# Editing a minibinder against a metal-binding protein from Actinomycetota

The target, a metal-binding protein from Actinomycetota or one domain of it: MVTYRVDVRPILEEIGGSVSVDGSVEFSELVVGDETFLVTAPITFSATITNAGDGIVAMGSIEAPIRATCSRCLCEFDSVIEGEIEGFYLQAHQERAEDDDAEGVDEDGAVDLGPALVAALVVEAPFAPLHDEDCAGLCSHCGADLNTERCDCSDRIDEDHPFAALRGAIGLDDAAPVSGSEAGGQEG

The starting design, a 68-residue minibinder: QPPRLYVGFSPRERAILEAFRMARRNGDEEALERFDRLAREGDLSPEFEAVYRYLRRFRRRLRRRLRR

Predicted starting complex, target first:
């Protein structure tokens, strides 16, 4: 459970009033579905919370610097999960029974951004991270990183697996030269 | 030290999120209908409910844009 409480008492009775918040949340890792993302720097966010008259609205952005494992070539790479913060909060006198899209302003006049921060990250976290949209992946036979190497396994394979399907993600020809045993050049 | 944030998905919850991403990416009303159907067909885990509320609010904004 992630909690980030913000005092909104100054705007509870002022339609159009707003409060700005810049903050951070601390996690070592984000585990979303089947993927684990190592958090490499503080997760930061900025939000504006406004009394819209019919409720309290939070809008903003959140950034999570992460290290992921490419789903095709298995290299580790650095990236940023960027999400939109969106929250909607009702005061006790505004609550309606059937539509549970809104959260509440608590008894102390605060809202909890925690759920909105989590949702913003979860919605943007990739199910299958790629270091490059054109990642060529690994050779299924020898395990070579086809982004930096070429192998002759396709020349030896007598099976019905089309080589063209494997080549669909190749973007390596414009990469830094590889000679002999060059390891992958991706850096995090 | 800092804890881990864990949000696991059932196969159905993953499908809900995929349908939403498709609808947002393409403006596709059929994907929005699939999102709505999948969300109605069973229980959601407590961990996913906050995500689902977020998706529903975003869906309402998206639907308004598609109308005009």
């Amino acid at each position: 459970m992630v909690t980030y409480r913000v005092d909104v008492r100054p705007i509870l009775e002022e339609i159009g009033g707003s409060v700005s918040v810049d903050g951070s949340v601390e996690f070592s890792e984000l585990v979303v579905g089947d993927e684990t993302f190592l958090v490499t720097a503080p997760i930061t966010f900025s939000a504006t919370i406004t009394n819209a008259g019919d409720g309290i609205v939070a809008m903003g952005s959140i950034e999570a610097p992460i290290r992921a494992t490419c789903s095709r070539c298995l290299c580790e790479f650095d990236s940023v999960i960027e999400g939109e913060i969106e929250g909607f909060y009702l005061q006790a006198h505004q609550e309606r029974a059937e539509d549970d899209d809104a959260e509440g302003v608590d008894e102390d006049g605060a809202v909890d951004l925690g759920p909105a921060l989590v949702a913003a990250l979860v919605v943007e976290a990739p199910f299958a991270p790629l270091h490059d949209e054109d990642c060529a992946g690994l050779c299924s036979h020898c395990g070579a990183d086809l982004n930096t190497e070429r192998c002759d396994c396709s020349d030896r394979i007598d099976e019905d697996h089309p080589f063209a399907a494997l080549r669909g993600a190749i973007g390596l020809d414009d990469a830094a030269p590889v000679s002999g045993s060059e390891a992958g050049g991706q850096e995090g | 030290q800092p804890p881990r944030l864990y949000v696991g998905f059932s196969p159905r919850e993953r499908a809900i999120l995929e349908a939403f991403r498709m609808a947002r990416r393409n403006g596709d009303e059929e994907a929005l209908e699939r999102f709505d159907r999948l969300a109605r067909e069973g229980d959601l885990s407590p961990e996913f409910e906050a995500v689902y509320r977020y998706l529903r609010r975003f869906r309402r904004r998206l639907r308004r844009r598609l109308r005009r």

The target's site combined a strand (Glu29 to Val32), a largely hydrophobic helix (Pro115 to Glu124) followed by Phe127, and an acidic flank including Glu84, Glu86, Asp101 and Glu103. The binder paired its own strand with the target's and laid its first and third helices alongside.

All structures and outcomes here were computed, with each predicted complex judged at its interface, and none was measured. Each round edited the parent sequence, the best design up to that point.

## Round 1: F9L/A50P

The binder's loop residue Phe9 touched target Val32, Gly33, Val122 and Phe127, while Ala50 in the third helix only grazed Pro115 and Ala119. The pair was predicted to stabilize the complex and was carried forward.

Leu9 kept all but the Val122 contact, and Pro50 settled against target Pro115. Binder Arg53 also gained a salt bridge to Glu103. Proline's ring may supply useful nonpolar surface, though neither edit was tested alone.

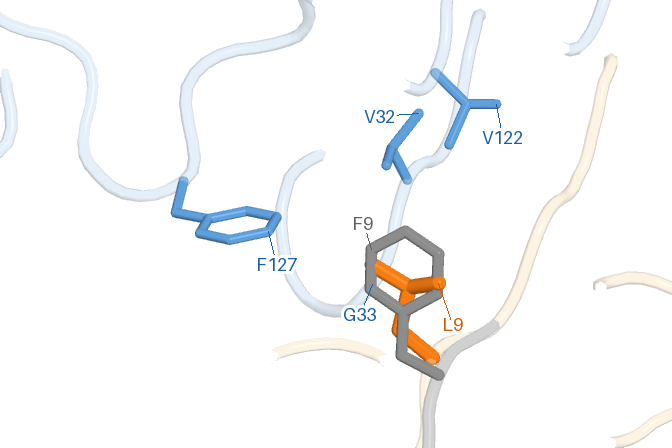
F9L beside target Val32, Gly33, Val122 and Phe127, with the old side chain gray, the new one orange and target residues blue. In every panel, a dashed line is a polar contact in that particular model; a bond that most other predictions lack is treated as absent in the text.

## Round 2: R53Q/Y54H/F58Y

In the binder's third helix, Arg53 bridged to target Glu103 and Phe58 touched Glu86. Tyr54 hydrogen-bonded to the Glu84 backbone and lay against Glu86, Ala119 and Val123. Predicted affinity fell, and the parent sequence stayed.

Tyr58 kept its contact, but neutral Gln53 lost the salt bridge. His54 bonded to the Glu86 backbone instead and no longer reached Val123. Either loss could have mattered.

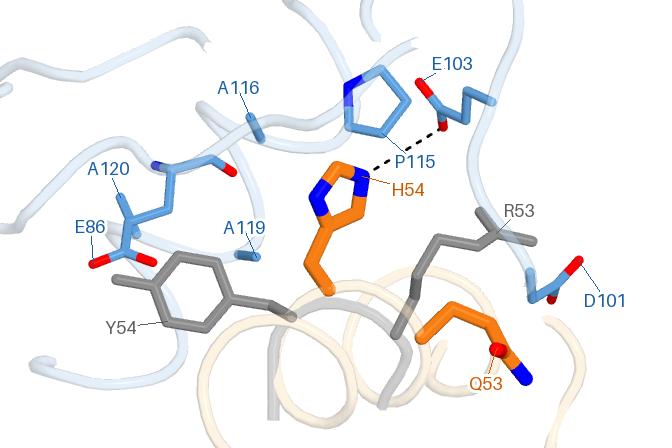
Y54H and R53Q with target Glu86, Asp101, Glu103 and Ala119.

## Round 3: Y6R/R21H

Binder Tyr6 rested on target Val31. Arg21, in the first helix, touched Phe127 and hydrogen-bonded to the backbone of Val122, Val123 and Ala125. Predicted affinity was essentially unchanged, so the edits were not kept.

Arg6 still touched Val31, whereas His21 held only Val123. New contacts between binder Arg60 and target Asp99 may have offset the missing bonds.

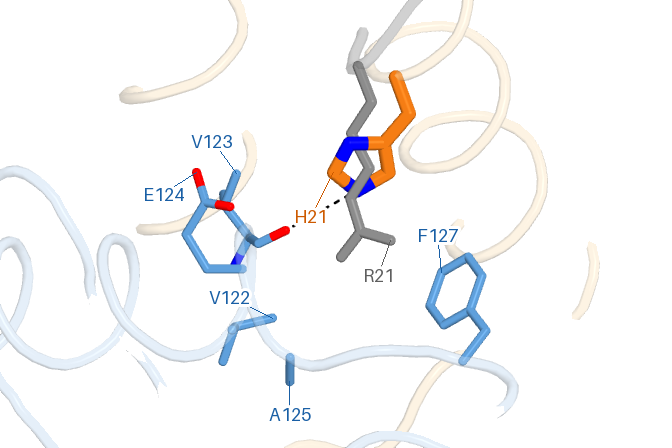
R21H near target Val122, Val123, Ala125 and Phe127.

## Round 4: P3D/L5I/L55A

Binder Pro3 touched target Phe27 and made backbone bonds with Ser28. Leu5, on the strand, sat among Val2, Phe27, Leu30 and Val118, while Leu55 only brushed Val123. This design came out ahead in the prediction and became the parent sequence.

Asp3 added a side-chain hydrogen bond to Ser28, Ile5 kept the same hydrophobic neighbors, and Ala55 made no lasting contact. The new bond may have helped, as may isoleucine's β-branched shape, which suits strands.

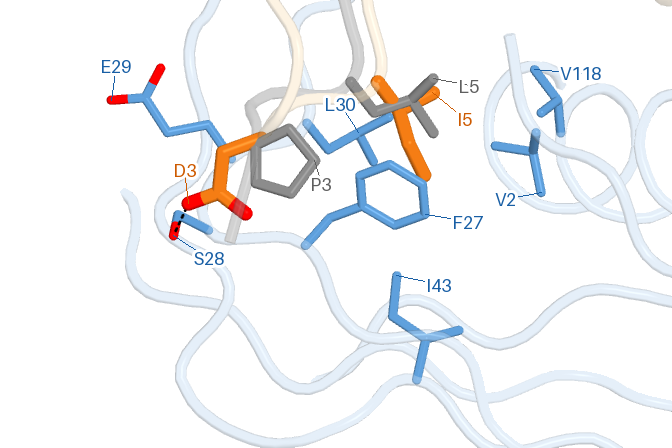
L5I and P3D with target Val2, Phe27, Ser28, Leu30 and Val118.

## Round 5: I5A/V7I/R14Y

Binder Ile5 occupied that hydrophobic pocket, its strand neighbor Val7 touched target Val122, and Arg14 lay against Phe127. The combination was predicted to destabilize the complex and was dropped.

Ala5 preserved the strand pairing but, of four pocket residues, reached only Phe27. Ile7 added Val118 and Tyr14 kept Phe127, making the underfilled pocket the likeliest cost.

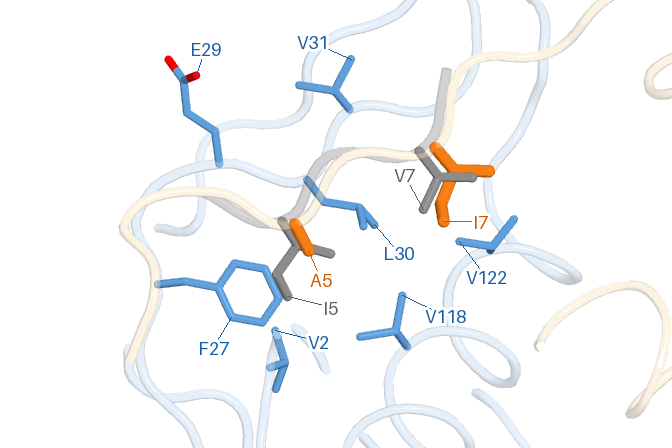
I5A and V7I among target Phe27, Leu30, Val118 and Val122.

## Round 6: D3N/Y54N

Binder Asp3 bonded to target Ser28, and Tyr54 spanned from Glu84 and Glu86 to Ala119, Ala120 and Val123. Predicted affinity fell sharply, leaving the parent sequence in place.

Asn3 bonded only through its backbone, and Asn54 touched only Ala119. Asparagine was probably too short to link the target's strand and helix as tyrosine had.

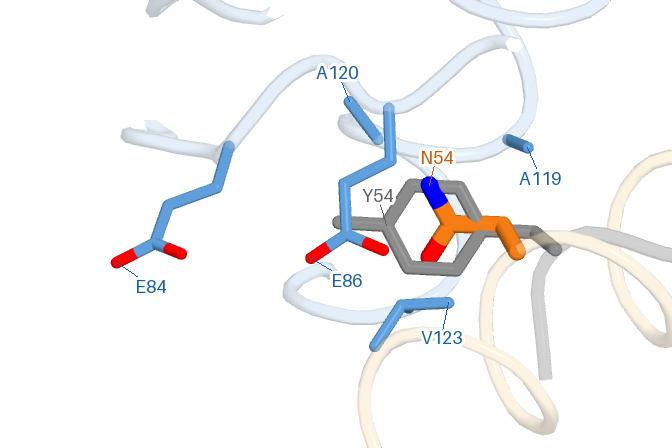
Y54N facing target Glu84, Glu86, Ala119, Ala120 and Val123.

## Round 7: I5L/L9E

Binder Ile5 sat in its pocket, and Leu9 touched target Gly33 and Phe127. The variant came out behind in the prediction and was discarded.

Leu5 matched isoleucine's contacts, but Glu9 made no persistent ones, and binder Arg14 lost Phe127. A carboxylate probably suited this nonpolar patch poorly.

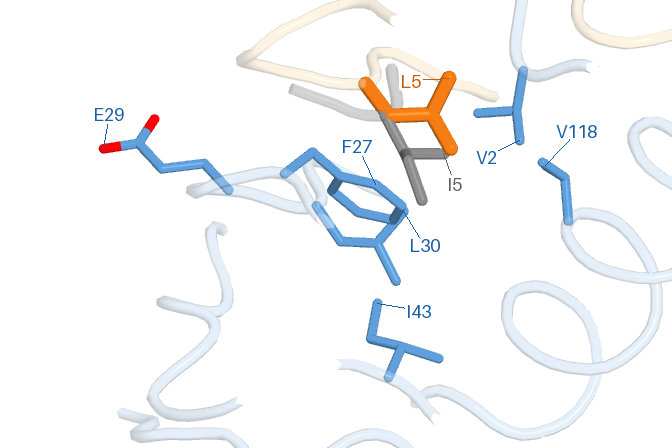
I5L surrounded by target Val2, Phe27, Leu30 and Val118.

## Round 8: I5L/E18F/Y54F

Besides binder Ile5, this round changed Glu18, which touched target Phe127, and Tyr54, with its bond to the Glu84 backbone. The edits were predicted to destabilize the complex severely and were not retained.

Leu5 and Phe18 kept their predecessors' contacts. Phe54, lacking the hydroxyl, lost the Glu84 bond, and binder Leu9 slipped off Phe127. The missing bond was a plausible contributor, though not an isolated one.

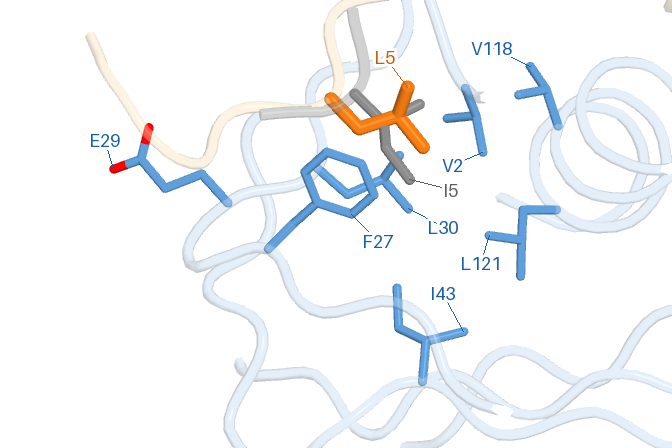
I5L with target Phe27, Leu30, Ile43, Val118 and Leu121.

## Round 9: V7T/L9Y/L17I

Binder Val7 touched target Val122, Leu9 met Gly33 and Phe127, and Leu17 in the first helix touched both Val123 and Phe127. This design finished far behind the parent sequence in the prediction.

Thr7 kept its contacts and Tyr9 added Val32, but Ile17 lost Val123 and binder Arg21 lost its bond to Val122. Placing hydroxyls in hydrophobic surroundings may have compounded the looser fit.

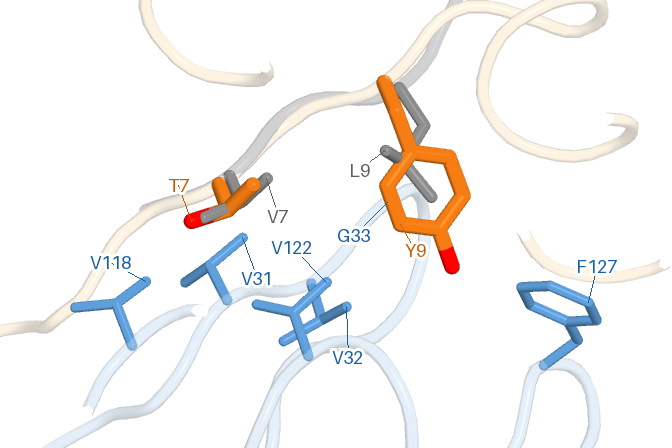
V7T and L9Y beside target Val32, Gly33, Val122 and Phe127.

## Round 10: V51L/R57D

Binder Val51 touched target Ala119 and Val122. Arg57 hydrogen-bonded to the Glu86 backbone and lay along Gly87 and Phe88. A large drop in predicted affinity followed, and the parent sequence stood.

Leu51 kept both contacts, and Asp57 bonded to the Phe88 backbone instead. However, aspartate brought negative charge to an acidic surface, and binder Glu49 now sat near target Asp101, so repulsion was a likely factor.

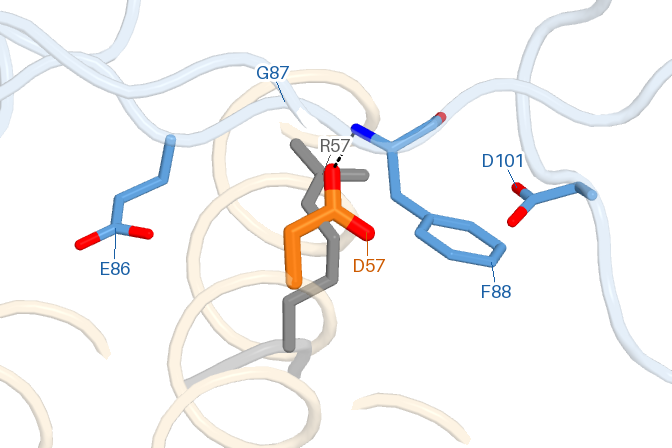
R57D near target Glu86, Gly87, Phe88 and Asp101.

## Round 11: R21V/Y54W/R57K

All three binder residues, Arg21, Tyr54 and Arg57, hydrogen-bonded to the target's backbone. Their replacement lowered predicted affinity and was not adopted.

Trp54 preserved the Glu84 bond, but Val21 and Lys57 made only glancing contacts. Lysine's weak engagement suggested that position 57 benefits from arginine's reach and multiple hydrogen-bond donors as well as its charge.

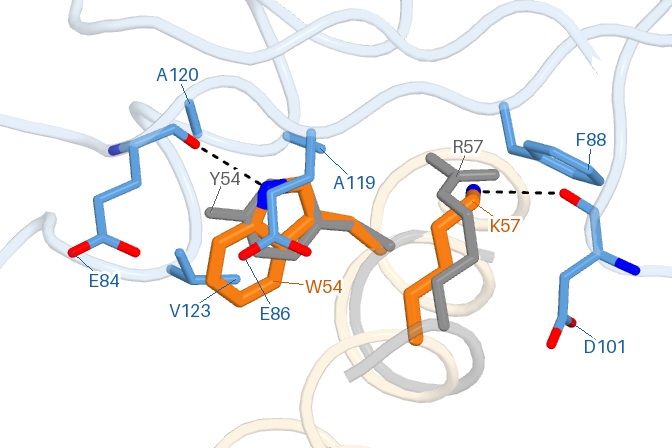
Y54W and R57K with target Glu84, Glu86, Phe88, Ala119 and Val123.

## Round 12: F20Y/E41D/P50A

Binder Phe20 touched target Val123 and Pro50 touched Pro115, while Glu41 in the second helix had no regular partner. The prediction put this variant far behind, and it was set aside.

Tyr20 kept Val123 and Asp41 remained unengaged, but Ala50 lost Pro115. The binder shifted position, and its Arg53 lost Asp101 and Glu103. As in round 1, the Glu103 salt bridge came and went with Pro50, hinting that proline helped seat the third helix.

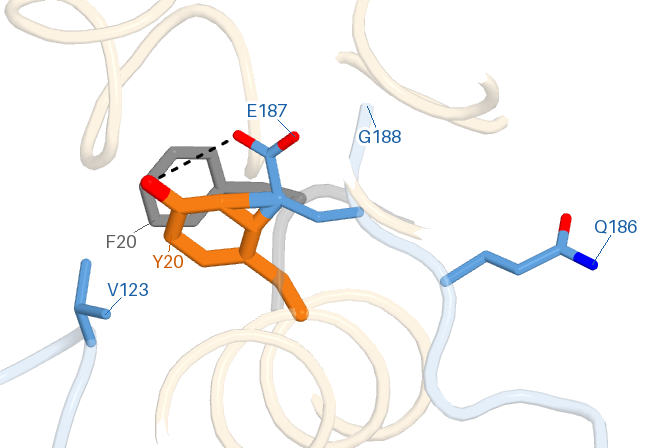
F20Y with target Val123, Gln186, Glu187 and Gly188.

## Round 13: P2V/R56Y/R64Y

Binder Pro2 skimmed target Phe27, Arg56 formed a salt bridge with Asp99 and touched Asp101, and Arg64 lay outside the interface. The set was predicted to destabilize the complex and was left out.

Val2 reached Glu29, Tyr64 stayed clear, and Tyr56 merely touched Asp99. Although binder Arg60 took over the salt bridge, removing positive charge near this acidic loop may have hurt.

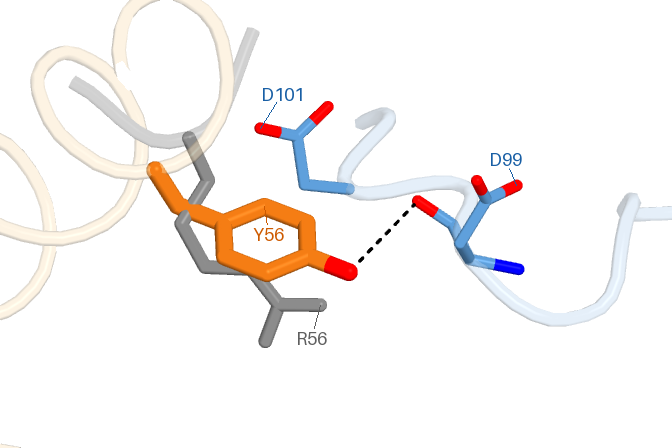
R56Y beside target Asp99 and Asp101.

## Round 14: F20L/R57F/R61M

Binder Phe20 covered target Val123, while Arg57 and Arg61 held Glu86 by a backbone hydrogen bond and a salt bridge, respectively. Predicted affinity dropped steeply, so the parent sequence remained.

Leu20 scarcely reached Val123, and Met61 disengaged. Phe57 added a contact with target Met59, but this apparently could not replace two polar links to Glu86.

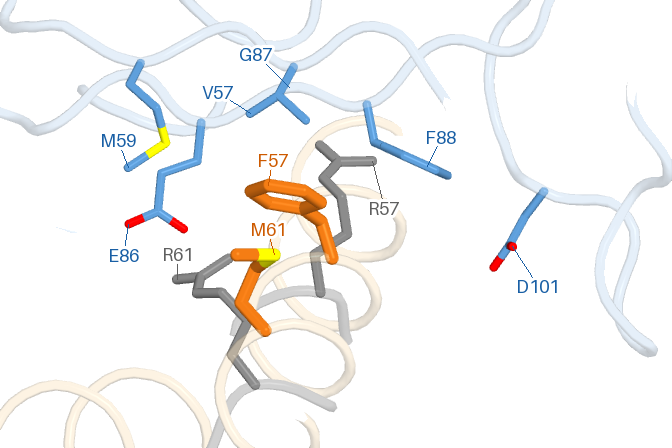
R57F and R61M near target Met59, Glu86, Gly87 and Phe88.

## Round 15: G8P/A23G/L62F

Binder Gly8, just past the strand, grazed target Gly33, while the helical residues Ala23 and Leu62 made no consistent target contact. Predicted affinity rose, and the edits were kept.

Pro8 lightly touched Gly33 and Asp34, Gly23 and Phe62 stayed off the interface, and binder Leu9 regained Val32. These small changes did not explain the gain, although proline may have stiffened the loop.

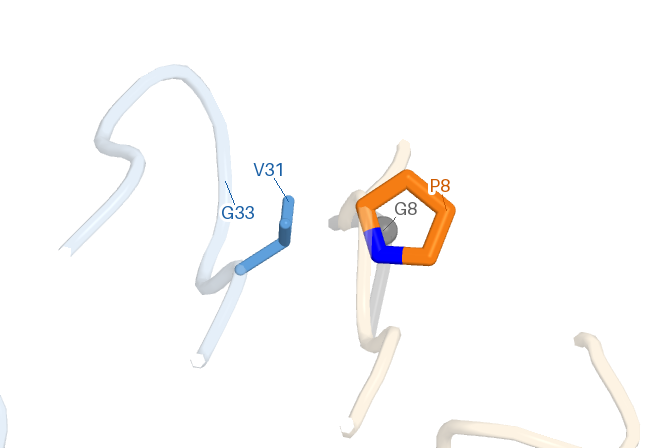
G8P next to target Val31 and Gly33.

## What the target wants from a binder

The best design combined the edits of rounds 1, 4 and 15 and came out far ahead of the start in the prediction, with a confidently modelled interface: QPDRIYVPLSPRERAILEAFRMGRRNGDEEALERFDRLAREGDLSPEFEPVYRYARRFRRRFRRRLRR

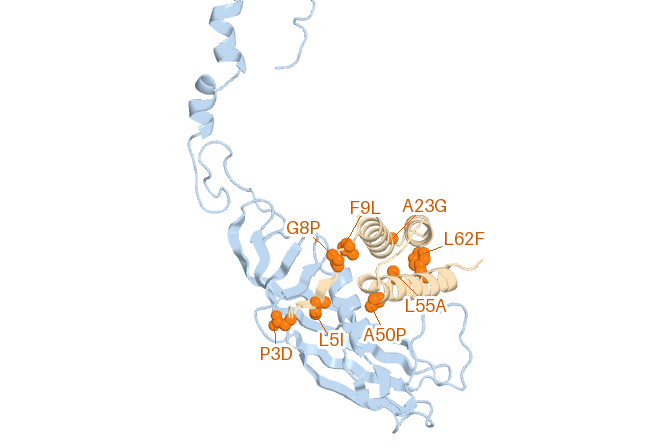
The final complex, with the target pale blue, the binder pale orange and side chains that differ from the start as orange spheres.

Because edits always came in groups, individual preferences remain inferences. The predictions favor a binder strand paired with target Glu29, Val31 and Gly33, with Asp3 bonding to Ser28 and a large aliphatic residue, here Ile5, filling the pocket by Phe27 and Leu30. They favor nonpolar side chains at binder positions 7, 9, 17 and 20 against target Val122, Val123 and Phe127, and proline at position 50 against Pro115.

In the third helix they favor Tyr54, which joins hydrophobic contact to a hydrogen bond with the target's Glu84 backbone; every design replacing it fell behind. They also favor arginines at binder positions 53, 56, 57 and 61, facing the acidic flank. The changes to avoid, on these predictions, are shrinking residue 5 or 54, adding polar groups to the hydrophobic patch, and removing or reversing those positive charges.